Nanobody designs against a YlxR domain-containing protein

Target sequence: MNTIKKTPQRTCVICRTVGSKRGLLRVVRTPEGHVQVDPSGRLSGRGAYLCREGRCLNMALKDNKIEHILKVKISPEDRESLKTAIGEYIKEQAVV

Starting nanobody, numbered sequentially along the chain: QVQLVESGGGLVQAGGSLKVSCAASGRTISNYSVAWFRQAPGKEREFVSGIDYKGRTSYADSVKGRFTISRDNTKNTVSLQMDSLKPEDTAVYYCAAVAGNPAPLSREEYYAYWGQGTQVTVSS

All structures and outcomes here were computed, and none has been tested by experiment.

Design 1. With N31→D, predicted binding was far poorer than for the parent sequence (the best so far, here the starting nanobody). N31, in CDR1, had rested against target helix residues T84 and E88 and hydrogen-bonded to E88. The variant could not be placed reliably on the target. Aspartate probably failed to substitute because it lacks the amide donor and brings negative charge close to a glutamate.

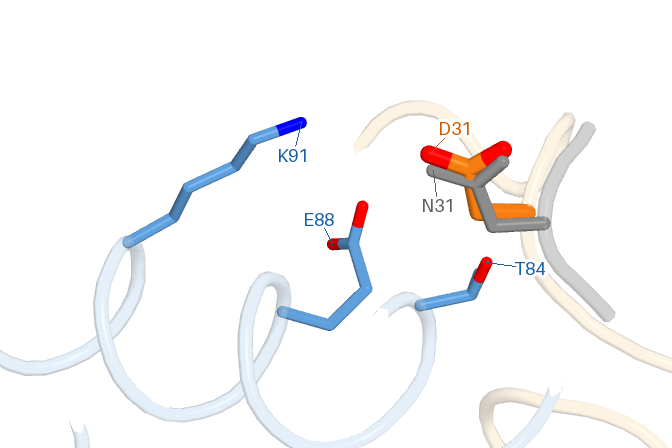
N31→D near target T84, E88 and K91, with the old side chain gray, the new one orange and target residues blue. Throughout, dashed lines are the polar contacts of just the one model drawn; only those that persist from model to model count as bonds in the text.

Design 2. Y32→R was evaluated next and was predicted to bind far more weakly than the parent sequence. The CDR1 tyrosine had lain against target E88 and hydrogen-bonded to E92; with arginine, the binding mode became uncertain. A positive charge might seem suited to these glutamates, but a flexible chain apparently could not stand in for the flat ring.

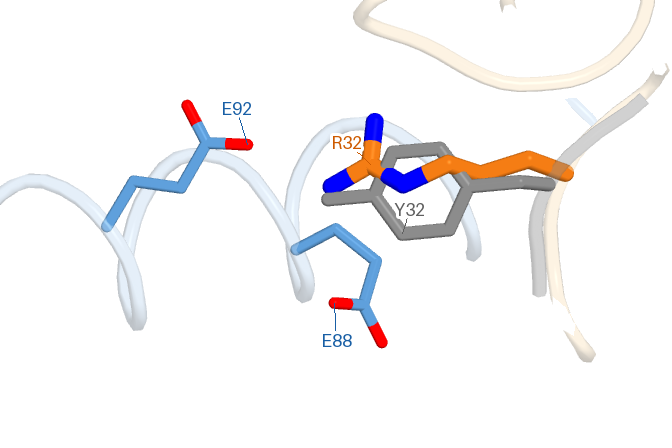
Y32→R laid onto the earlier design's pose, with target E88 and E92.

Design 3. The N31→S + A103→P variant was compared with the parent sequence, and its predicted binding was worse. S31 still touched target E88 but lost the hydrogen bond and the contact with T84. In CDR3, P103 made no lasting contact where alanine had met target H34. Binder N101 gained a hydrogen bond to the target's V37 backbone, while binder R107 and E109 lost their contacts with target E32 and L43, respectively. Either replacement could have been responsible.

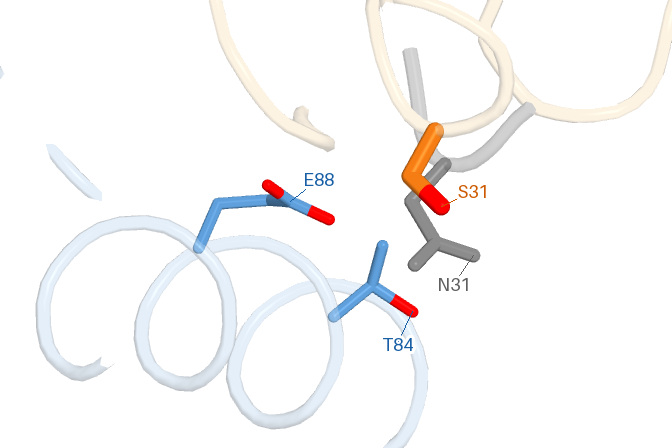
N31→S beside target T84 and E88.

Design 4. The binder bearing G100→S was predicted to engage the target far less tightly than the parent sequence. This CDR3 glycine had only brushed target S81 and A85, yet serine left the complex without a dependable pose. Such light contacts explained little; the loop may need glycine's backbone freedom or have no room for a side chain.

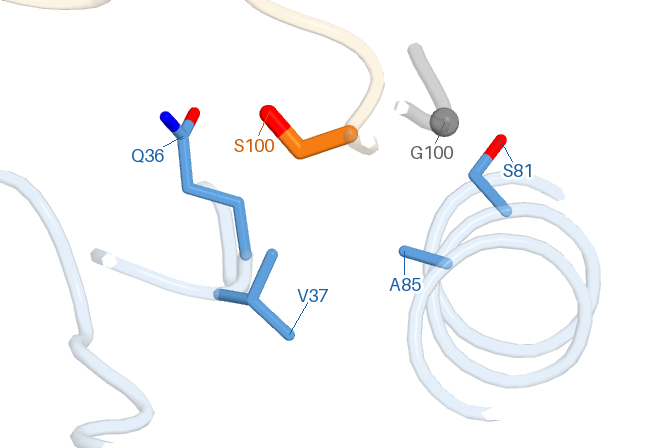
G100→S with target Q36, V37, S81 and A85.

Design 5. With R107→Y, binding was expected to be far poorer. The CDR3 arginine had formed a salt bridge with E32 in a target loop, and the variant had no well-defined position on the target. Neutral tyrosine cannot supply that charge pairing, which probably helped anchor the loop.

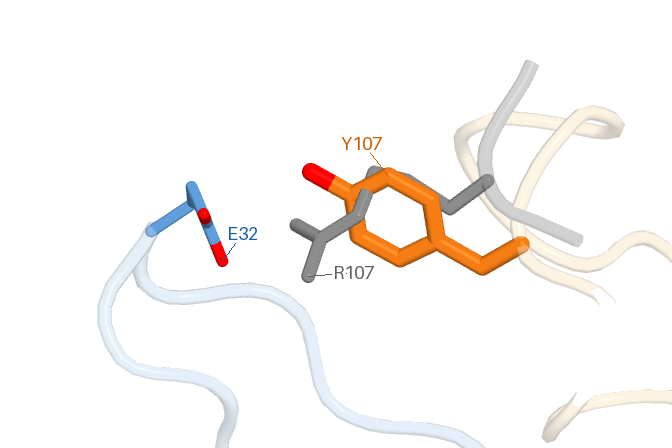
R107→Y beside target E32.

Design 6. On evaluation, Y32→N was predicted to bind more weakly than the parent sequence. Asparagine held no consistent contact with the target, whereas tyrosine had reached both E88 and E92. Together with the arginine result, this suggested that polar groups alone could not do the work of the ring.

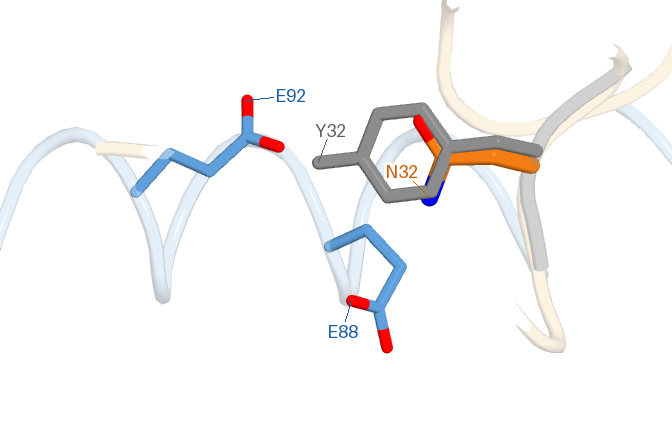
Y32→N with target E88 and E92.

Design 7. The N31→I variant's computed binding was judged far worse than that of the parent sequence. No trustworthy pose remained in place of asparagine's contacts with target T84 and E88. Aspartate, serine and isoleucine all lack its amide, which appeared to offer the right reach and hydrogen-bond donor for E88.

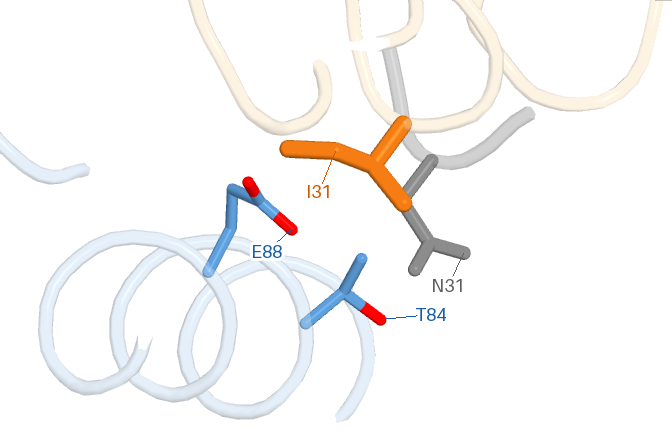
N31→I beside target T84 and E88.

Design 8. The binder bearing Y32→H + G100→L was modelled as engaging the target far less tightly, and its placement was unreliable. Histidine put a smaller, more polar ring where tyrosine had met target E88 and E92, and leucine added bulk near target S81 and A85. Since even serine had fared badly at binder position 100, the design said little about histidine alone.

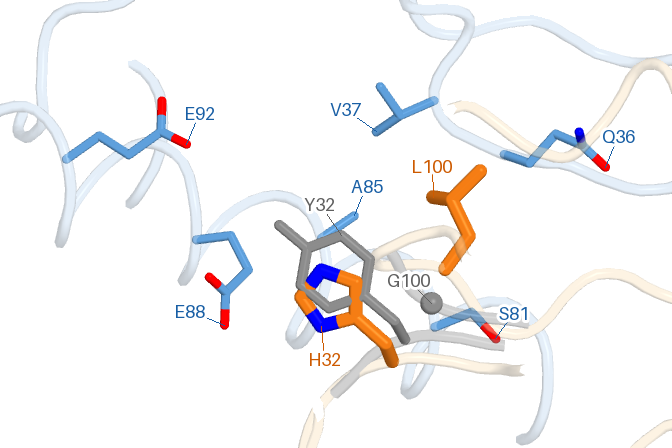
Y32→H + G100→L with target S81, A85, E88 and E92.

Design 9. With R27→E, predicted binding was far poorer. R27, in CDR1, had formed a salt bridge with target E88 and lain along K91 and E92. The variant gave no credible binding mode, probably because reversing the charge turned attraction to this acidic stretch of helix into repulsion.

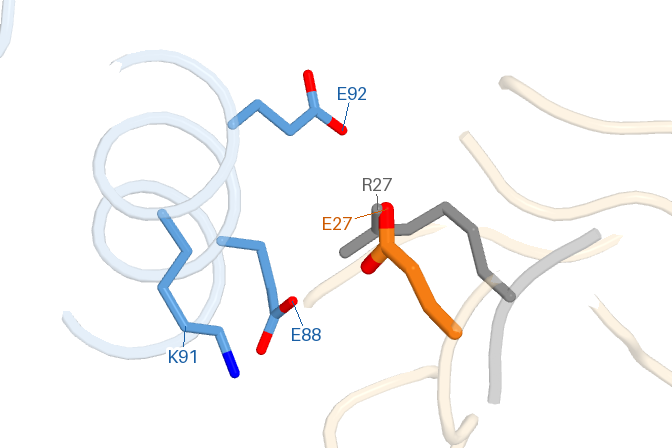
R27→E with target E88, K91 and E92.

Design 10. Y32→D + Y53→N was evaluated and predicted to bind far more weakly than the parent sequence. The pair removed the rings resting on target E88 and, from CDR2, on target T84, and no pose could be assigned with confidence. Aspartate also put negative charge near the target's glutamates, although the separate effects could not be resolved.

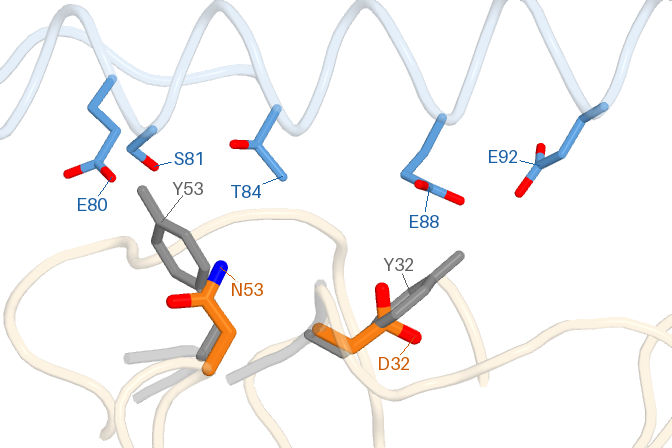
Y32→D + Y53→N with target T84, E88 and E92.

Design 11. The R56→Y + E109→N variant was judged worse in predicted binding. In CDR2, the salt bridge from R56 to target E77 disappeared, and tyrosine found no stable contact of its own. In CDR3, N109 only grazed target L43, against which glutamate had packed. The lost charge pair was a plausible cause, but neither replacement was isolated.

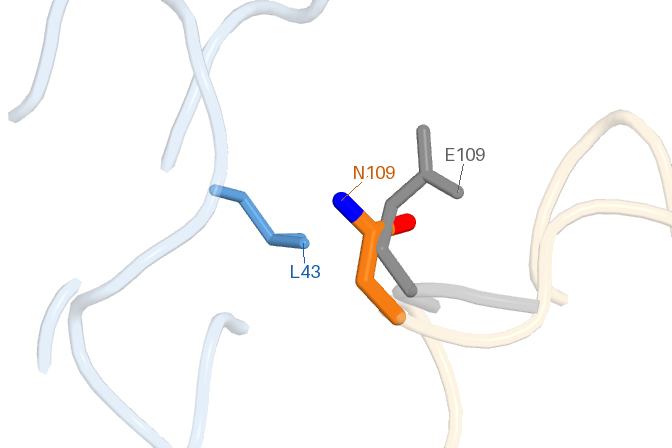
E109→N beside target L43.

Design 12. The binder bearing E109→D was predicted to engage the target about as tightly as the parent sequence. Aspartate kept the negative charge and the contact with target L43, so the extra length of glutamate seemed unnecessary. The replacement was not carried forward.

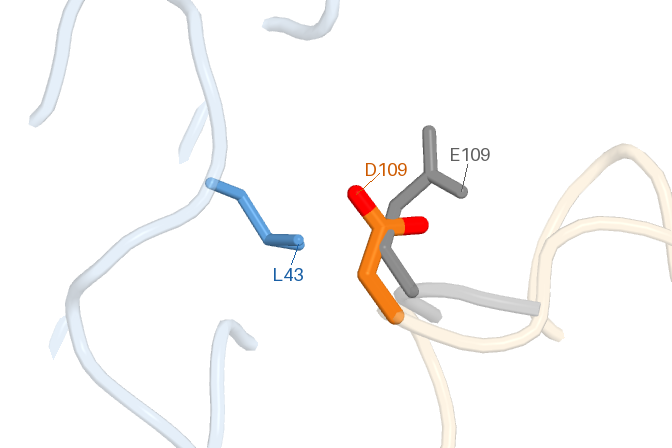
E109→D beside target L43.

Design 13. With Y110→M, binding was expected to be comparable. This CDR3 tyrosine had hydrogen-bonded to target E32 and leaned on L43; methionine gave up the bond, kept L43 and reached Q36. Binder E109 left target L43 and made a backbone hydrogen bond with S40. The tyrosine hydroxyl thus appeared dispensable, but the parent sequence stayed unchanged.

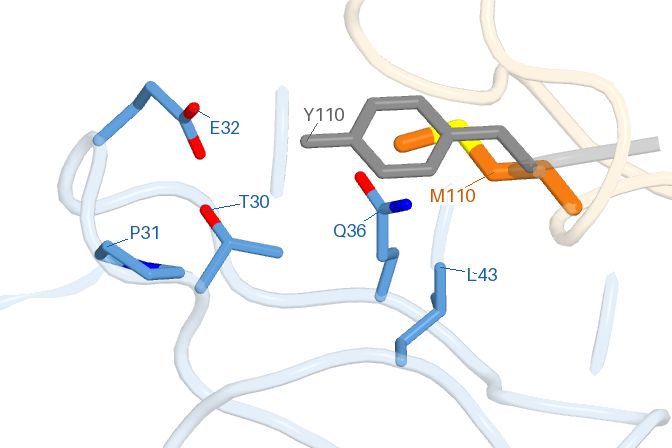
Y110→M with target E32, Q36 and L43.

Design 14. Y32→F was evaluated and predicted to bind about as strongly as the parent sequence. Phenylalanine preserved the packing on target E88 without the hydrogen bond to E92. Nearby, binder R27 gained a hydrogen bond to the target's E88 backbone and lost contact with K91. Set beside arginine and asparagine, this implied that the ring mattered more than its hydroxyl. Tyrosine was retained.

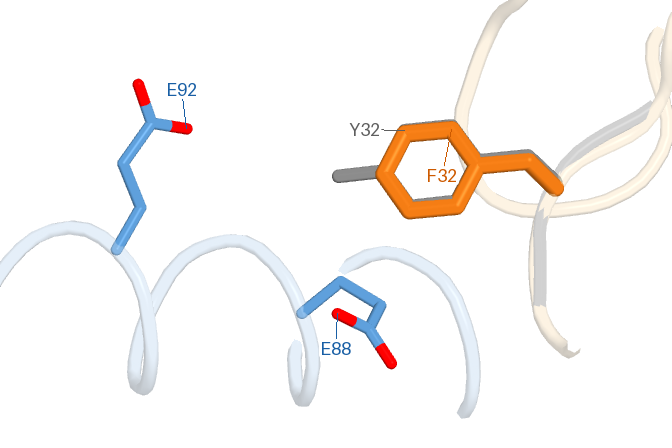
Y32→F with target E88 and E92.

Design 15. The A103→K variant's predicted binding was judged better than that of the parent sequence. Alanine had contacted only target H34. Lysine kept that contact, added a backbone hydrogen bond with target Q36, and extended along E77 to form salt bridges with E77 and D78. Its long, positively charged side chain appeared well matched to this acidic patch beside the target's strand. This design became the parent sequence.

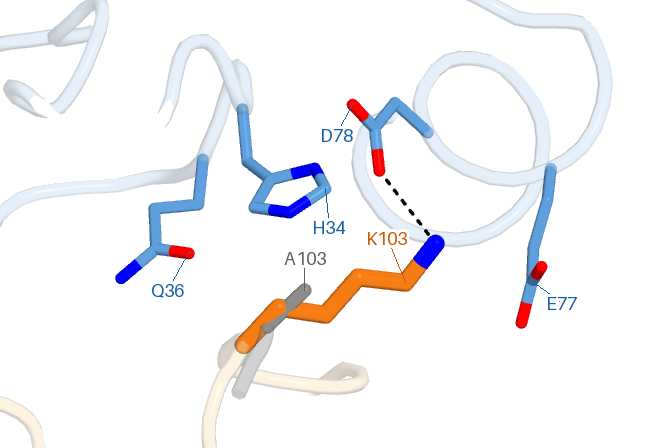
A103→K with target H34, Q36, E77 and D78.

Design 16. The binder bearing A99→P + N101→S was predicted to engage the target more tightly than the new parent sequence. In CDR3, proline kept alanine's contacts with target A85 and E88 and also reached Y89. Serine preserved the backbone hydrogen bond with target S81. Proline may have filled the space against the helix and stiffened the loop, but the gain could be credited only to the pair. Both replacements were carried forward.

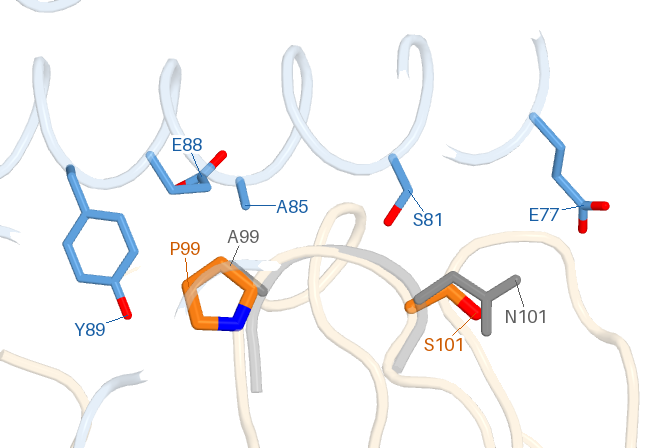
A99→P + N101→S with target S81, A85, E88 and Y89.

Design 17. With K103→G, predicted binding was far poorer. Glycine made only faint contact with target H34 and Q36, losing the backbone hydrogen bond and the salt bridges to E77 and D78. This supported the value of lysine's reach and charge, though glycine may also have loosened the loop. K103 stayed.

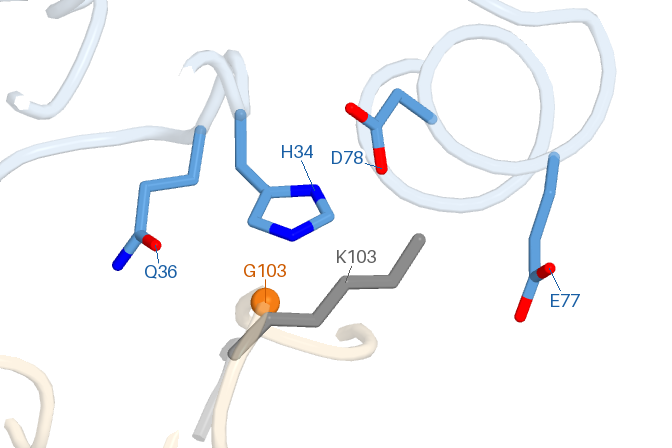
K103→G with target H34, Q36, E77 and D78.

Design 18. On evaluation, Y53→N + P102→K was predicted to bind far more weakly than the parent sequence. Binder Y53 had by then covered target S81 as well as T84, while P102 had just skimmed Q36. The variant could not be positioned with confidence. Losing the aromatic surface or proline's constraint on CDR3 could each have explained this; Y53→N was never tried alone.

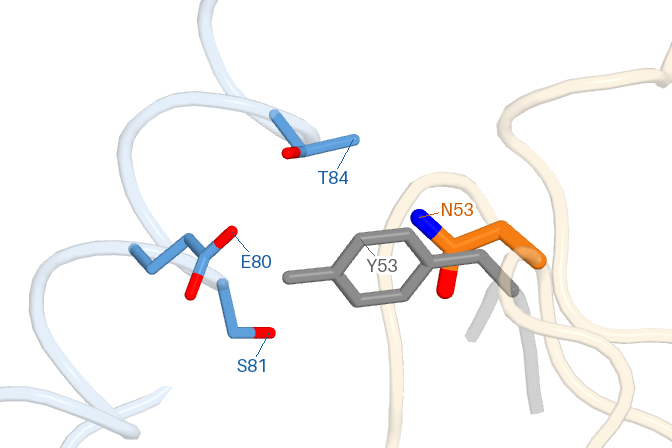
Y53→N with target E80, S81 and T84.

Design 19. The Y110→A variant was judged better in predicted binding. In this parent sequence, tyrosine had packed against target Q36 and L43; alanine kept only L43. Binder V98 gained contact with target P39, and binder E109 traded target L43 for contact with R42 and a backbone hydrogen bond with S40. Methionine had produced that same bond without an overall gain, so the smaller alanine may have helped by letting CDR3 settle closer to the target loop. The replacement was kept.

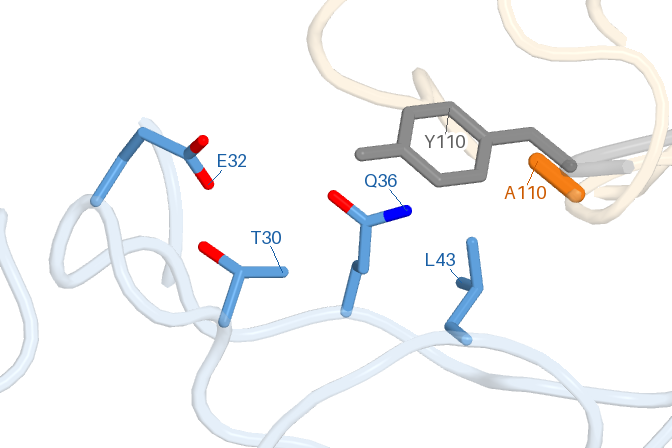
Y110→A with target E32, Q36 and L43.

The best design overall carried A99→P + N101→S + A103→K + Y110→A, all in CDR3. It had a confidently modelled interface and was predicted to bind far better than the starting nanobody.

Final sequence: QVQLVESGGGLVQAGGSLKVSCAASGRTISNYSVAWFRQAPGKEREFVSGIDYKGRTSYADSVKGRFTISRDNTKNTVSLQMDSLKPEDTAVYYCAAVPGSPKPLSREEAYAYWGQGTQVTVSS

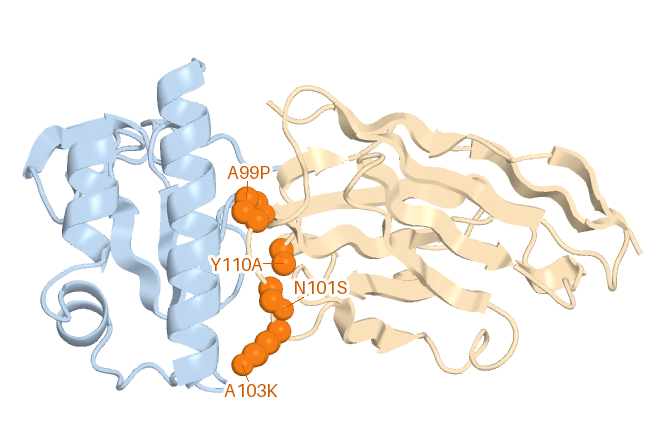
The final complex, with the target pale blue, the binder pale orange and side chains that differ from the start as orange spheres.

The predictions favored a binder that met this target's acidic surface with well-placed positive charge: K103 for target E77 and D78, and R107 for target E32. Binder R56 and K54 also paired with target E77 and E80, respectively, though R56 was never replaced alone and K54 was never varied. Arginine was favored over glutamate at binder position 27, even though the final model showed it resting on target K91 and E92 without its original salt bridge.

Along the target helix, the predictions favored the N31 amide against T84 and E88, tyrosine or phenylalanine at binder position 32 against E88, and glycine at 100. Binder P99 and S101 were favored as a pair, and the evidence for keeping Y53 and P102 came only from combined replacements. Near the target's P39 to L43 loop, they favored a small residue at binder position 110 and tolerated either acidic residue at 109. The changes they argued against were negative charge facing target E88, a side chain at binder position 100, loss of charge at 103 or 107, and giving up the ring at 32, even for arginine.